Target: UPF0235 protein DCY98_01505, from unclassified Nitrospinota.

Target sequence: MVLNLKEDKNGVVFTVKVQPRSSKNEICGIYGDAVKIKLTSPPVEGEANESLINFLSKSLNICKGQIEIIGGHKSKNKLIKMRGVKRERIEECLKQ

Starting nanobody (VHH), numbered sequentially along the chain: EVQLVESGGGLVQAGGSLRLSCVASGIDIGESLLAWYRQPPGNERDWVATIVGSEKFYADSVKGRFTVSRDNAKNTLYLQMNSLEPEDTATYYCWDDENQIWGQGTLVTVSS

Modelled complex:
């Protein structure tokens, strides 16, 4: 399975599949063409989106301002843009 | 001056097809992150599709029915809409992330 990730000089764009109402926040690995992420938040759009951004910020040690949901705000499948991040950093986080 | 101008909207029966165009001027859209959004009557603007480089991303509600594409020679973004449903009725907007600009929109009405 290969993560569908676009990398350029400005950062990365990739898809996340969110599973809300989980027991803990967790990066679960690559599922299909996306990174599967469990969140403790309820499945309410705004809460899940905010929880996702907070979790990614902490997991990658980057500012929240570097992370943007650019598609799929109402969906479990969300398109994420991160500025100042390279593919290798994402791959490192997938290994735990 | 940087502008995005959508066209191709109109009235179509359910099951039909339309192709929307978004012509950019004042910028080169070649490597830009470009997107289509739509605003149904009385509702918020919703994401439809994004193209960045050669990669394409779609909202679940349109996947398999809509195709986003780009013609760099014409500096134009396209949205091919097939198997249209009444809930696809909306004003469709293009978006250029690099310049943070919207087009003025083109209305698509899908009748049952």
């Amino acid at each position: 399975m290969v993560l569908n990730l676009k990398e350029d000089k400005n950062g990365v764009v990739f898809t996340v599949k969110v599973q809300p109402r989980s027991s803990k926040n967790e990066i679960c690995g690559i599922y299909g063409d996306a990174v599967k992420i469990k969140l403790t938040s309820p499945p309410v759009e705004g809460e899940a989106n905010e929880s996702l951004i907070n979790f990614l910020s902490k997991s990658l040690n980057i500012c929240k301002g570097q992370i943007e949901i650019i598609g799929g705000h109402k969906s479990k499948n969300k398109l994420i843009k991160m500025r100042g991040v390279k593919r290798e950093r994402i791959e490192e986080c997938l290994k735990q | 001056e940087v502008q995005l101008v959508e066209s191709g909207g109109g009235l179509v029966q359910a099951g039909g097809s339309l192709r929307l165009s978004c012509v950019a001027s004042g910028i080169d859209i070649g490597e830009s992150l470009l997107a289509w959004y739509r605003q149904p009557p009385g509702n918020e603007r919703d994401w439809v599709a994004t193209i960045v480089g050669s990669e394409k991303f779609y909202a679940d509600s349109v996947k398999g029915r809509f195709t986003v594409s780009r013609d760099n020679a014409k500096n134009t973004l396209y949205l091919q809409m097939n198997s249209l449903e009444p809930e696809d009725t909306a004003t469709y907007y293009c978006w250029d992330d690099e310049n943070q600009i919207w087009g003025q929109g083109t209305l698509v009405t899908v009748s049952s």

All structures and binding outcomes below were computed, and none was measured.

## Step 1: positions 30, 55 and 97

Gly30→Ser, Glu55→Ser and Asp97→Tyr versus the starting design: the predicted binding advantage went to the start, which remained the current lead. There, binder Glu55 in CDR2 hydrogen-bonded to target Asn4, while Gly30 in CDR1 had no steady partner. Binder Asp97 in CDR3 formed a salt bridge with target Lys81 but sat near the like charge of Glu68. The variant could not be placed reliably, so the cause stayed open.

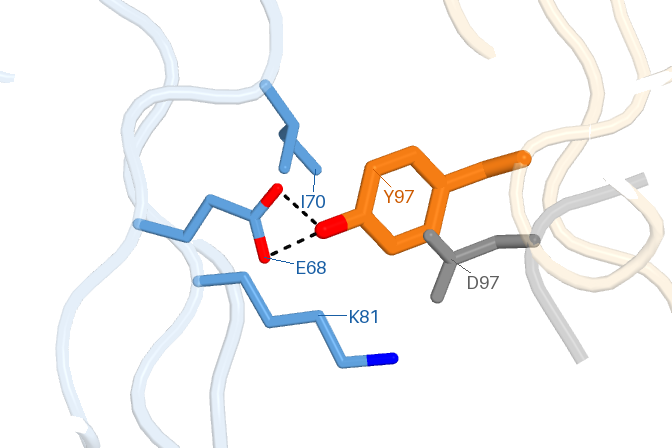
Asp97→Tyr beside target Glu68, Ile70 and Lys81, with the old side chain gray, the new one orange and target residues blue. Here and below, any dashes link polar atoms that lie close in one sampled model; the discussion ignores those that don't recur across predictions.

## Step 2: positions 55, 57 and 97

Glu55→Asp, Phe57→Leu and Asp97→Glu left the binder's predicted hold looser than the current lead's. Binder Phe57 had rested on target Val13 and Leu79, a hydrophobic patch on the strands. No dependable complex emerged for the variant. Shorter side chains at 55 and 57 may have fitted less well, or the longer acid at 97 may have crowded target Glu68.

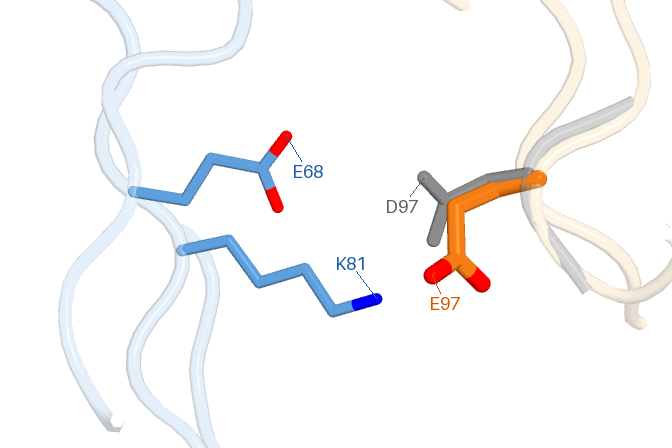
Asp97→Glu laid onto the earlier design's pose, with target Glu68 and Lys81.

## Step 3: positions 50, 55 and 57

The changes were Thr50→Val, Glu55→Asn and Phe57→Ile, and the computed verdict was stabilizing for binding. Binder Asn55 lay against target Lys6 in place of the old hydrogen bond to Asn4. Binder Ile57 still covered target Val13 and Leu79, while Val50 only grazed the Leu79 that threonine had leaned on.

In the binder's framework, Glu44 reached target Lys74, Asp46 traded its salt bridge with that lysine for a hydrogen bond to the target's Gly72 backbone, and Trp47 exchanged target Gly72 for Thr15. No single change could be credited. The variant became the current lead.

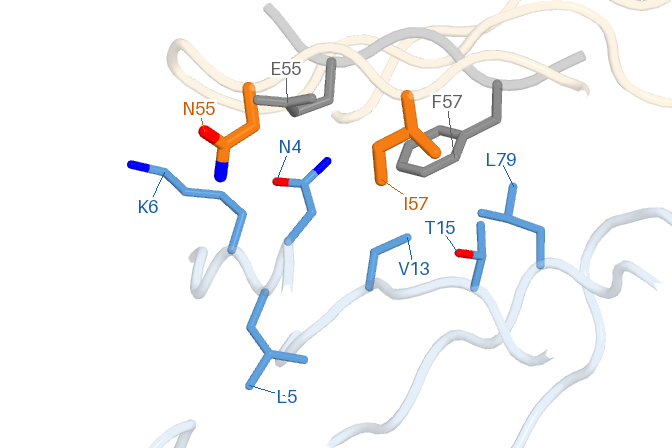
Phe57→Ile and Glu55→Asn, with target Asn4, Lys6, Val13 and Leu79.

## Step 4: positions 57 and 97

Ile57→Phe and Asp97→Tyr versus the current lead: advantage to the variant in predicted binding. The restored ring at binder position 57 kept target Val13 and Leu79 and added Asn4 and Phe14. Binder Tyr97 gave up the salt bridge to target Lys81, but hydrogen-bonded to Glu68 and lay against Glu68, Ile70 and Lys81. Replacing an acid beside another acid with a neutral hydrogen-bond donor plausibly relieved repulsion.

Binder Leu33, Trp47 and Val50 gained contact with target Ile70, Gly72 and Leu79, respectively, while Trp47 lost target Thr15 and Val52 lost target Asp8. Both changes were carried forward.

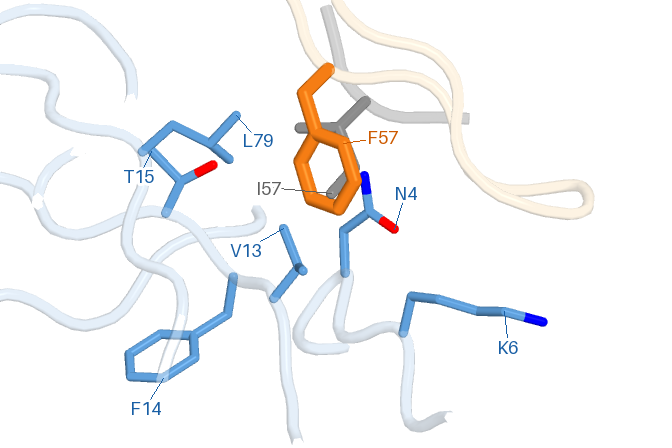
Ile57→Phe, with target Asn4, Val13, Phe14 and Leu79.

## Step 5: positions 50, 52 and 98

Val50→Thr, Val52→Leu and Glu98→Asp left the modelled hold far looser, and the current lead stood. Binder Val50 had touched target Leu79 and binder Val52 had touched target Lys6, whereas Glu98 made no lasting contact. The variant had no trustworthy placement, so contacts could not explain the drop.

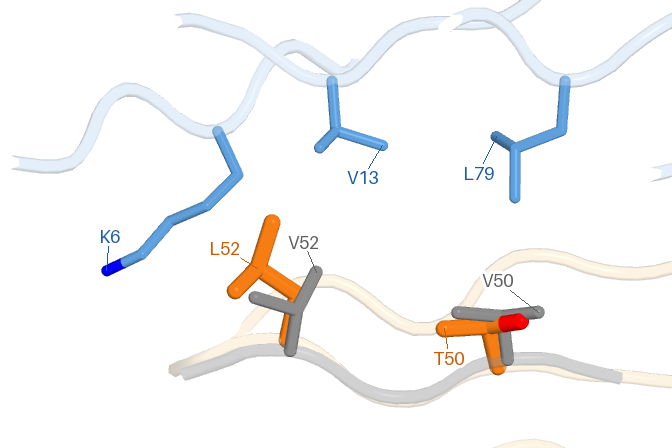
Val52→Leu and Val50→Thr laid onto the earlier design's pose, with target Lys6, Val13 and Leu79.

## Step 6: positions 56 and 97

For Lys56→Thr with Tyr97→Asp, the predicted verdict was strongly destabilizing for binding. Binder position 56 kept its hydrogen bond to target Asn4, which ran through the binder's backbone. Asp97 recovered the salt bridge to target Lys81 but lost tyrosine's contacts with Glu68 and Ile70. Binder Leu33 also left target Ile70 and Trp47 left target Gly72, although Phe57 gained target Lys6. Losing the tyrosine seemed the likelier cause, and the variant was dropped.

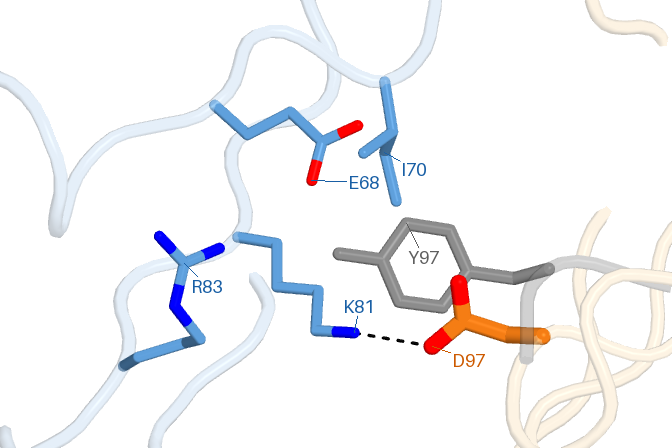
Tyr97→Asp, with target Glu68, Ile70, Lys81 and Arg83.

## Step 7: positions 57 and 97

Phe57→Asn and Tyr97→Asn versus the current lead: a large predicted advantage to the lead. The binder's rings had covered target Val13 and Leu79 at one site and Glu68, Ile70 and Lys81 at the other. Small, polar asparagines probably could not replace that surface, though the variant's position was too uncertain to confirm it.

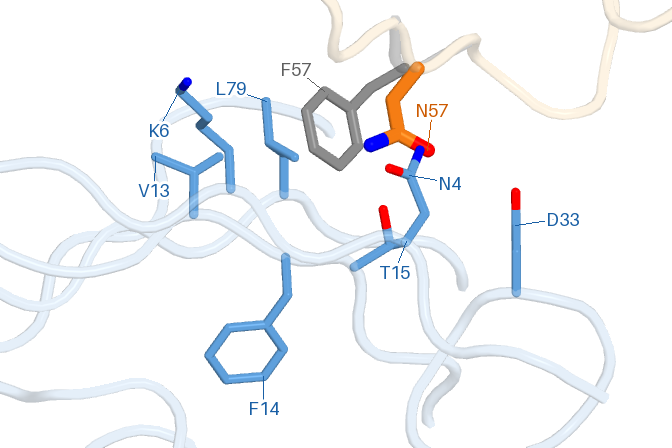
Phe57→Asn laid onto the earlier design's pose, with target Asn4, Val13, Phe14 and Leu79.

## Step 8: positions 33 and 52

Leu33→Phe and Val52→Gln left the expected grip much looser than the current lead's. Binder Phe33 kept target Ile70 and added Val13, and binder Gln52 still met target Lys6. However, binder Trp47 lost target Gly72 and Phe57 lost target Phe14. The bulkier side chains may have nudged their neighbors out of place, outweighing the added contact.

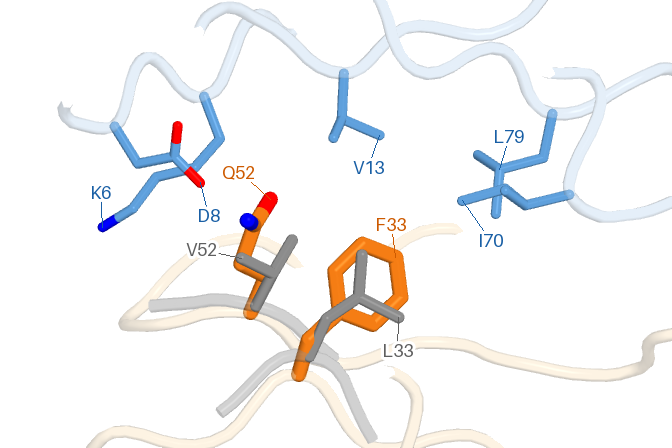
Leu33→Phe and Val52→Gln, with target Lys6, Val13 and Ile70.

## Step 9: positions 50, 52 and 56

This variant carried Val50→Thr, Val52→Leu and Lys56→Thr. Computed verdict: strongly destabilizing for binding. In the current lead, which was retained, these positions met target Leu79, Lys6 and Asn4, respectively. No clear binding mode was found for the variant. The pair shared with step 5 looked poorly tolerated in this background, but its members had not been separated.

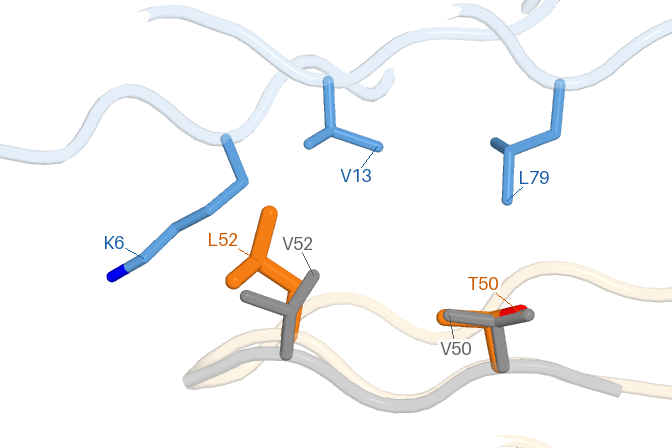
Val52→Leu and Val50→Thr superimposed on the earlier design's pose, beside target Lys6, Val13 and Leu79.

## Step 10: positions 33, 52 and 58

Leu33→Ile, Val52→Ala and Tyr58→Met versus the current lead: predicted binding favored the lead by a wide margin. Binder Leu33 had rested on target Ile70, whereas Ile33 only brushed target Val13 and Lys81. Binder Ala52 kept target Lys6, and Met58 skimmed target Asn77 as the tyrosine had. Isoleucine branches closer to the backbone than leucine, which may have spoiled the fit at 33, though the other changes could also have contributed.

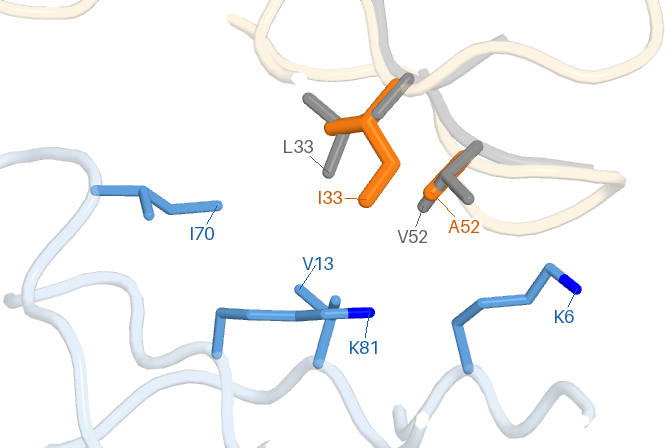
Leu33→Ile and Val52→Ala, with target Lys6, Val13, Ile70 and Lys81.

## Step 11: positions 31, 57 and 97

Glu31→Gly, Phe57→Tyr and Tyr97→Asp left the predicted hold far weaker than the current lead's. Binder Glu31 had no steady contact to lose, and the variant's own contacts could not be read with confidence. As in step 6, an acid replaced the ring beside target Glu68, a plausible cost. The added hydroxyl at binder position 57 could not be judged separately.

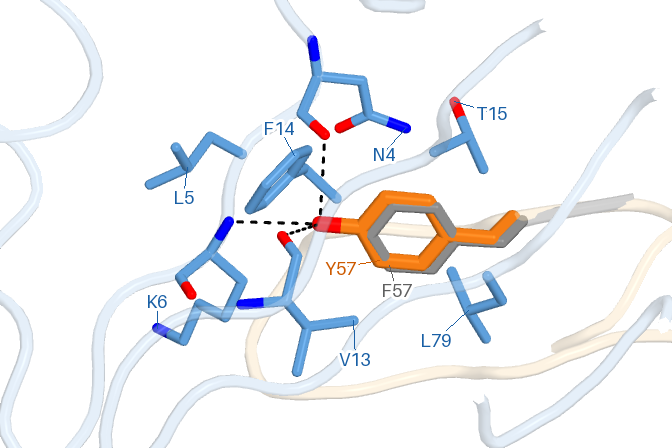
Phe57→Tyr, with target Asn4, Val13, Phe14 and Leu79.

## Step 12: positions 53, 57 and 59

The changes were Gly53→Ile, Phe57→Tyr and Ala59→Thr, and the modelled verdict was heavily destabilizing for binding. Binder Gly53 had lightly touched target Lys6, and Ala59 had just reached target Asn77. All three changes added bulk to CDR2, and losing glycine may have strained the loop. Without a reliable complex this remained a guess, and none was kept.

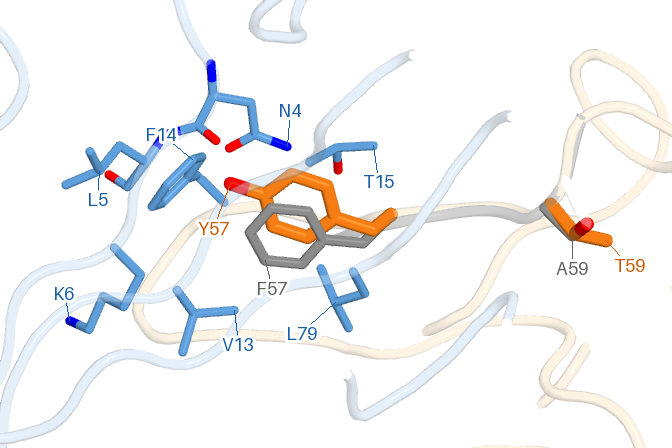
Phe57→Tyr and Ala59→Thr laid onto the earlier design's pose, with target Asn4, Val13, Thr15 and Leu79.

## Step 13: positions 53, 55 and 97

Gly53→Arg, Asn55→Tyr and Tyr97→Phe versus the current lead: a large advantage to the lead in computed binding. In that lead, binder Asn55 hydrogen-bonded to target Asn4 and the Leu5 backbone while leaning on Lys6. A bulky tyrosine might not reproduce those bonds, and binder Phe97 lacked the hydroxyl to bond with target Glu68. The flexible Gly53 was also gone. The variant found no convincing position, leaving all three explanations possible.

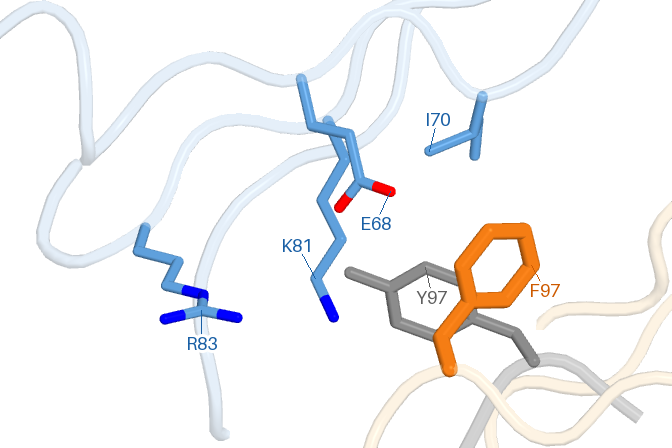
Tyr97→Phe, with target Glu68, Ile70, Lys81 and Arg83.

## Step 14: positions 32 and 56

Ser32→Arg and Lys56→Thr left the predicted hold tighter than the current lead's. Neither serine nor arginine at binder position 32 touched the target steadily, and Thr56 kept the same backbone hydrogen bond to target Asn4. The contacts did not explain the gain. Both changes entered the current lead, and the tolerance of Thr56 here supported blaming Asp97 in step 6.

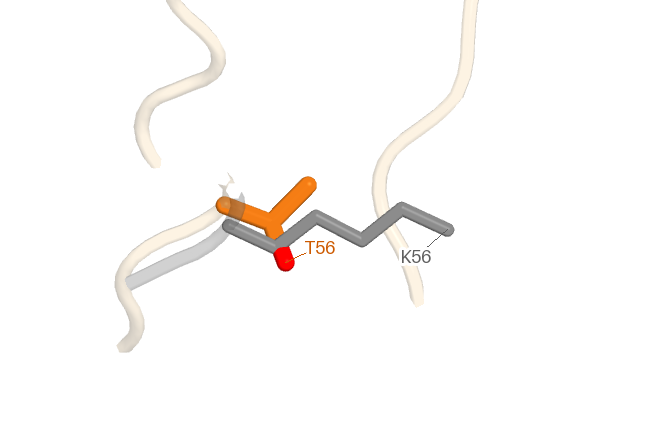
Lys56→Thr, with no target residue near enough to be drawn.

## Step 15: positions 52 and 97

For Val52→Leu with Tyr97→Asp, the predicted verdict was strongly destabilizing for binding. Binder Val52 had met target Lys6, and Tyr97 had bonded to target Glu68 and lain along Lys81. The variant's placement was uncertain, but a return to Asp97 had again accompanied a large loss, pointing toward that change. The current lead stood.

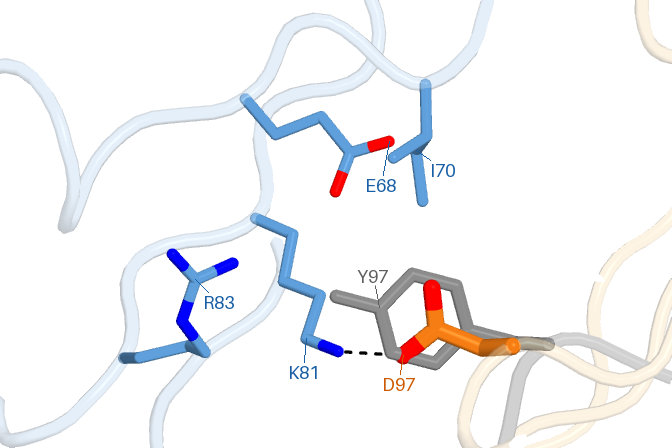
Tyr97→Asp beside target Glu68, Ile70, Lys81 and Arg83.

## Step 16: positions 28, 50 and 52

Asp28→Thr, Val50→Thr and Val52→Leu versus the current lead: the predicted advantage went to the variant, which took over as lead. Binder Leu52 kept target Lys6 and, being longer than valine, reached the hydrophobic Val13. Binder Thr50 still met target Leu79, and framework Asp46 regained its salt bridge with target Lys74. Position 28 made no steady contact before or after.

The same changes at 50 and 52 had fared far worse in steps 5 and 9. This design differed from the step 9 variant only by Thr28 and Arg32, suggesting an indirect influence of CDR1 that the contacts did not reveal.

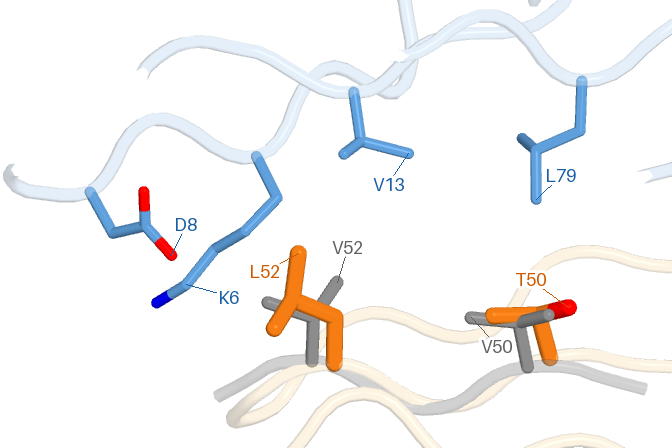
Val52→Leu and Val50→Thr, with target Lys6, Asp8, Val13 and Leu79.

## Step 17: positions 33, 57 and 97

Leu33→Gln, Phe57→Leu and Tyr97→His left the modelled hold far looser than the current lead's. Binder Leu33 and Tyr97 had both covered target Ile70, and Phe57 had spanned target Asn4, Val13 and Leu79. More polar or smaller replacements probably suited these largely hydrophobic surfaces less well, although no dependable structure was available to check.

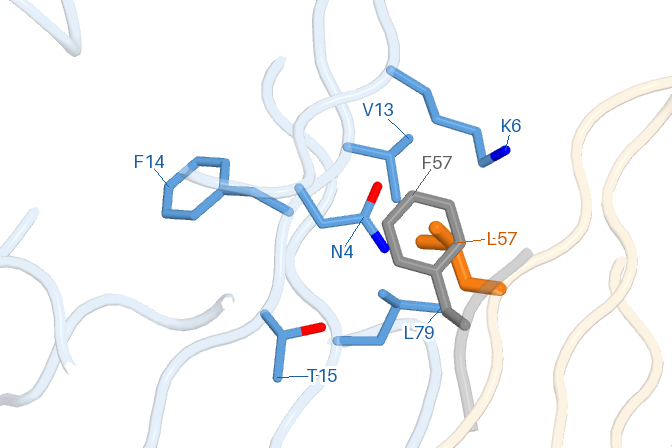
Phe57→Leu, with target Asn4, Val13, Phe14 and Leu79.

## Step 18: positions 55, 57 and 97

This variant carried Asn55→Ser, Phe57→Tyr and Tyr97→Asp. Computed verdict: strongly destabilizing for binding. Binder Ser55 lost the hydrogen bond to target Asn4 and only grazed it and Lys6. Binder Tyr57 kept the ring's contacts and added a hydrogen bond to the target's Asn4 backbone. Asp97 paired with target Lys81 but again faced the negative Glu68.

Binder Leu33 left target Ile70, and salt bridges from binder Asp60 to target Lys17 and binder Lys63 to target Asp33 disappeared, though Asp60 gained a hydrogen bond to target Ser75. The new bonds apparently could not offset the losses, and the variant was dropped.

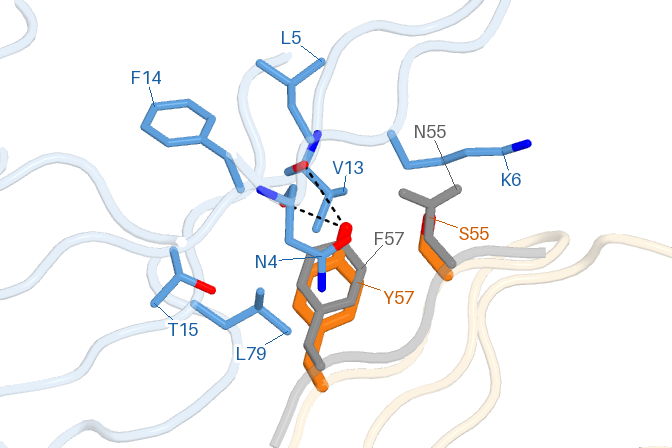
Phe57→Tyr and Asn55→Ser, with target Asn4, Lys6, Val13 and Leu79.

## Final design

The best design came from step 16, with predicted binding far better than the start's. Its net changes were Asp28→Thr, Ser32→Arg, Val52→Leu, Glu55→Asn, Lys56→Thr and Asp97→Tyr, and its interface was modelled with confidence.

Final sequence: EVQLVESGGGLVQAGGSLRLSCVASGITIGERLLAWYRQPPGNERDWVATILGSNTFYADSVKGRFTVSRDNAKNTLYLQMNSLEPEDTATYYCWDYENQIWGQGTLVTVSS

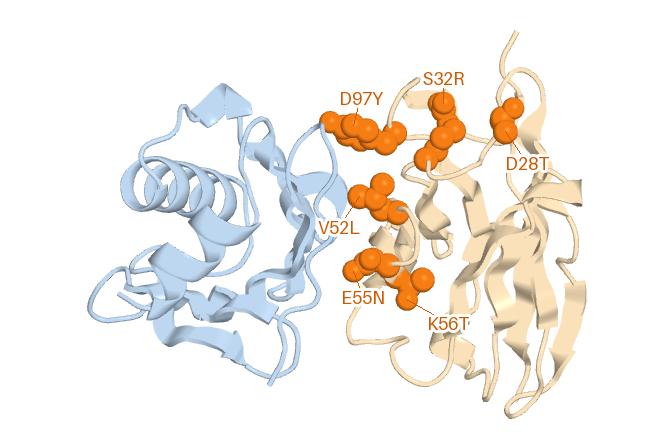
The whole final complex, with the target pale blue, the binder pale orange and side chains that differ from the start as orange spheres.

## What the predictions favored

The predictions favored hydrophobic cover for the target's strands: binder Phe57 over target Val13 and Leu79, Leu33 on target Ile70, and Trp47 across target Gly71, Gly72 and Leu79. At binder position 97 they favored tyrosine, which lay against target Ile70 and Lys81 and hydrogen-bonded to Glu68, although it had not been enough in step 1. Binder Asn55 and the backbone at 56 supplied hydrogen bonds to target Asn4. Position 50 suited a small branched side chain and 52 an aliphatic one, with the threonine and leucine pair favored only alongside the altered CDR1.

Polar contacts that were never directly varied completed the interface. Binder Glu44 and Asp46 paired with target Lys74, Asp60 with target Lys17, and Lys63 with target Asp33. Binder Tyr37 bonded to the target's Ile70 backbone, and Asp60 and the Tyr58 backbone bonded to target Asn77.

The predictions disfavored variants with an acid at binder position 97, a replacement for Leu33, bulk in place of Gly53, or a small polar residue at 57. Variants with leucine or tyrosine at 57 also lost. Because every step combined changes, these preferences remained inferences, tied to the sequence around them.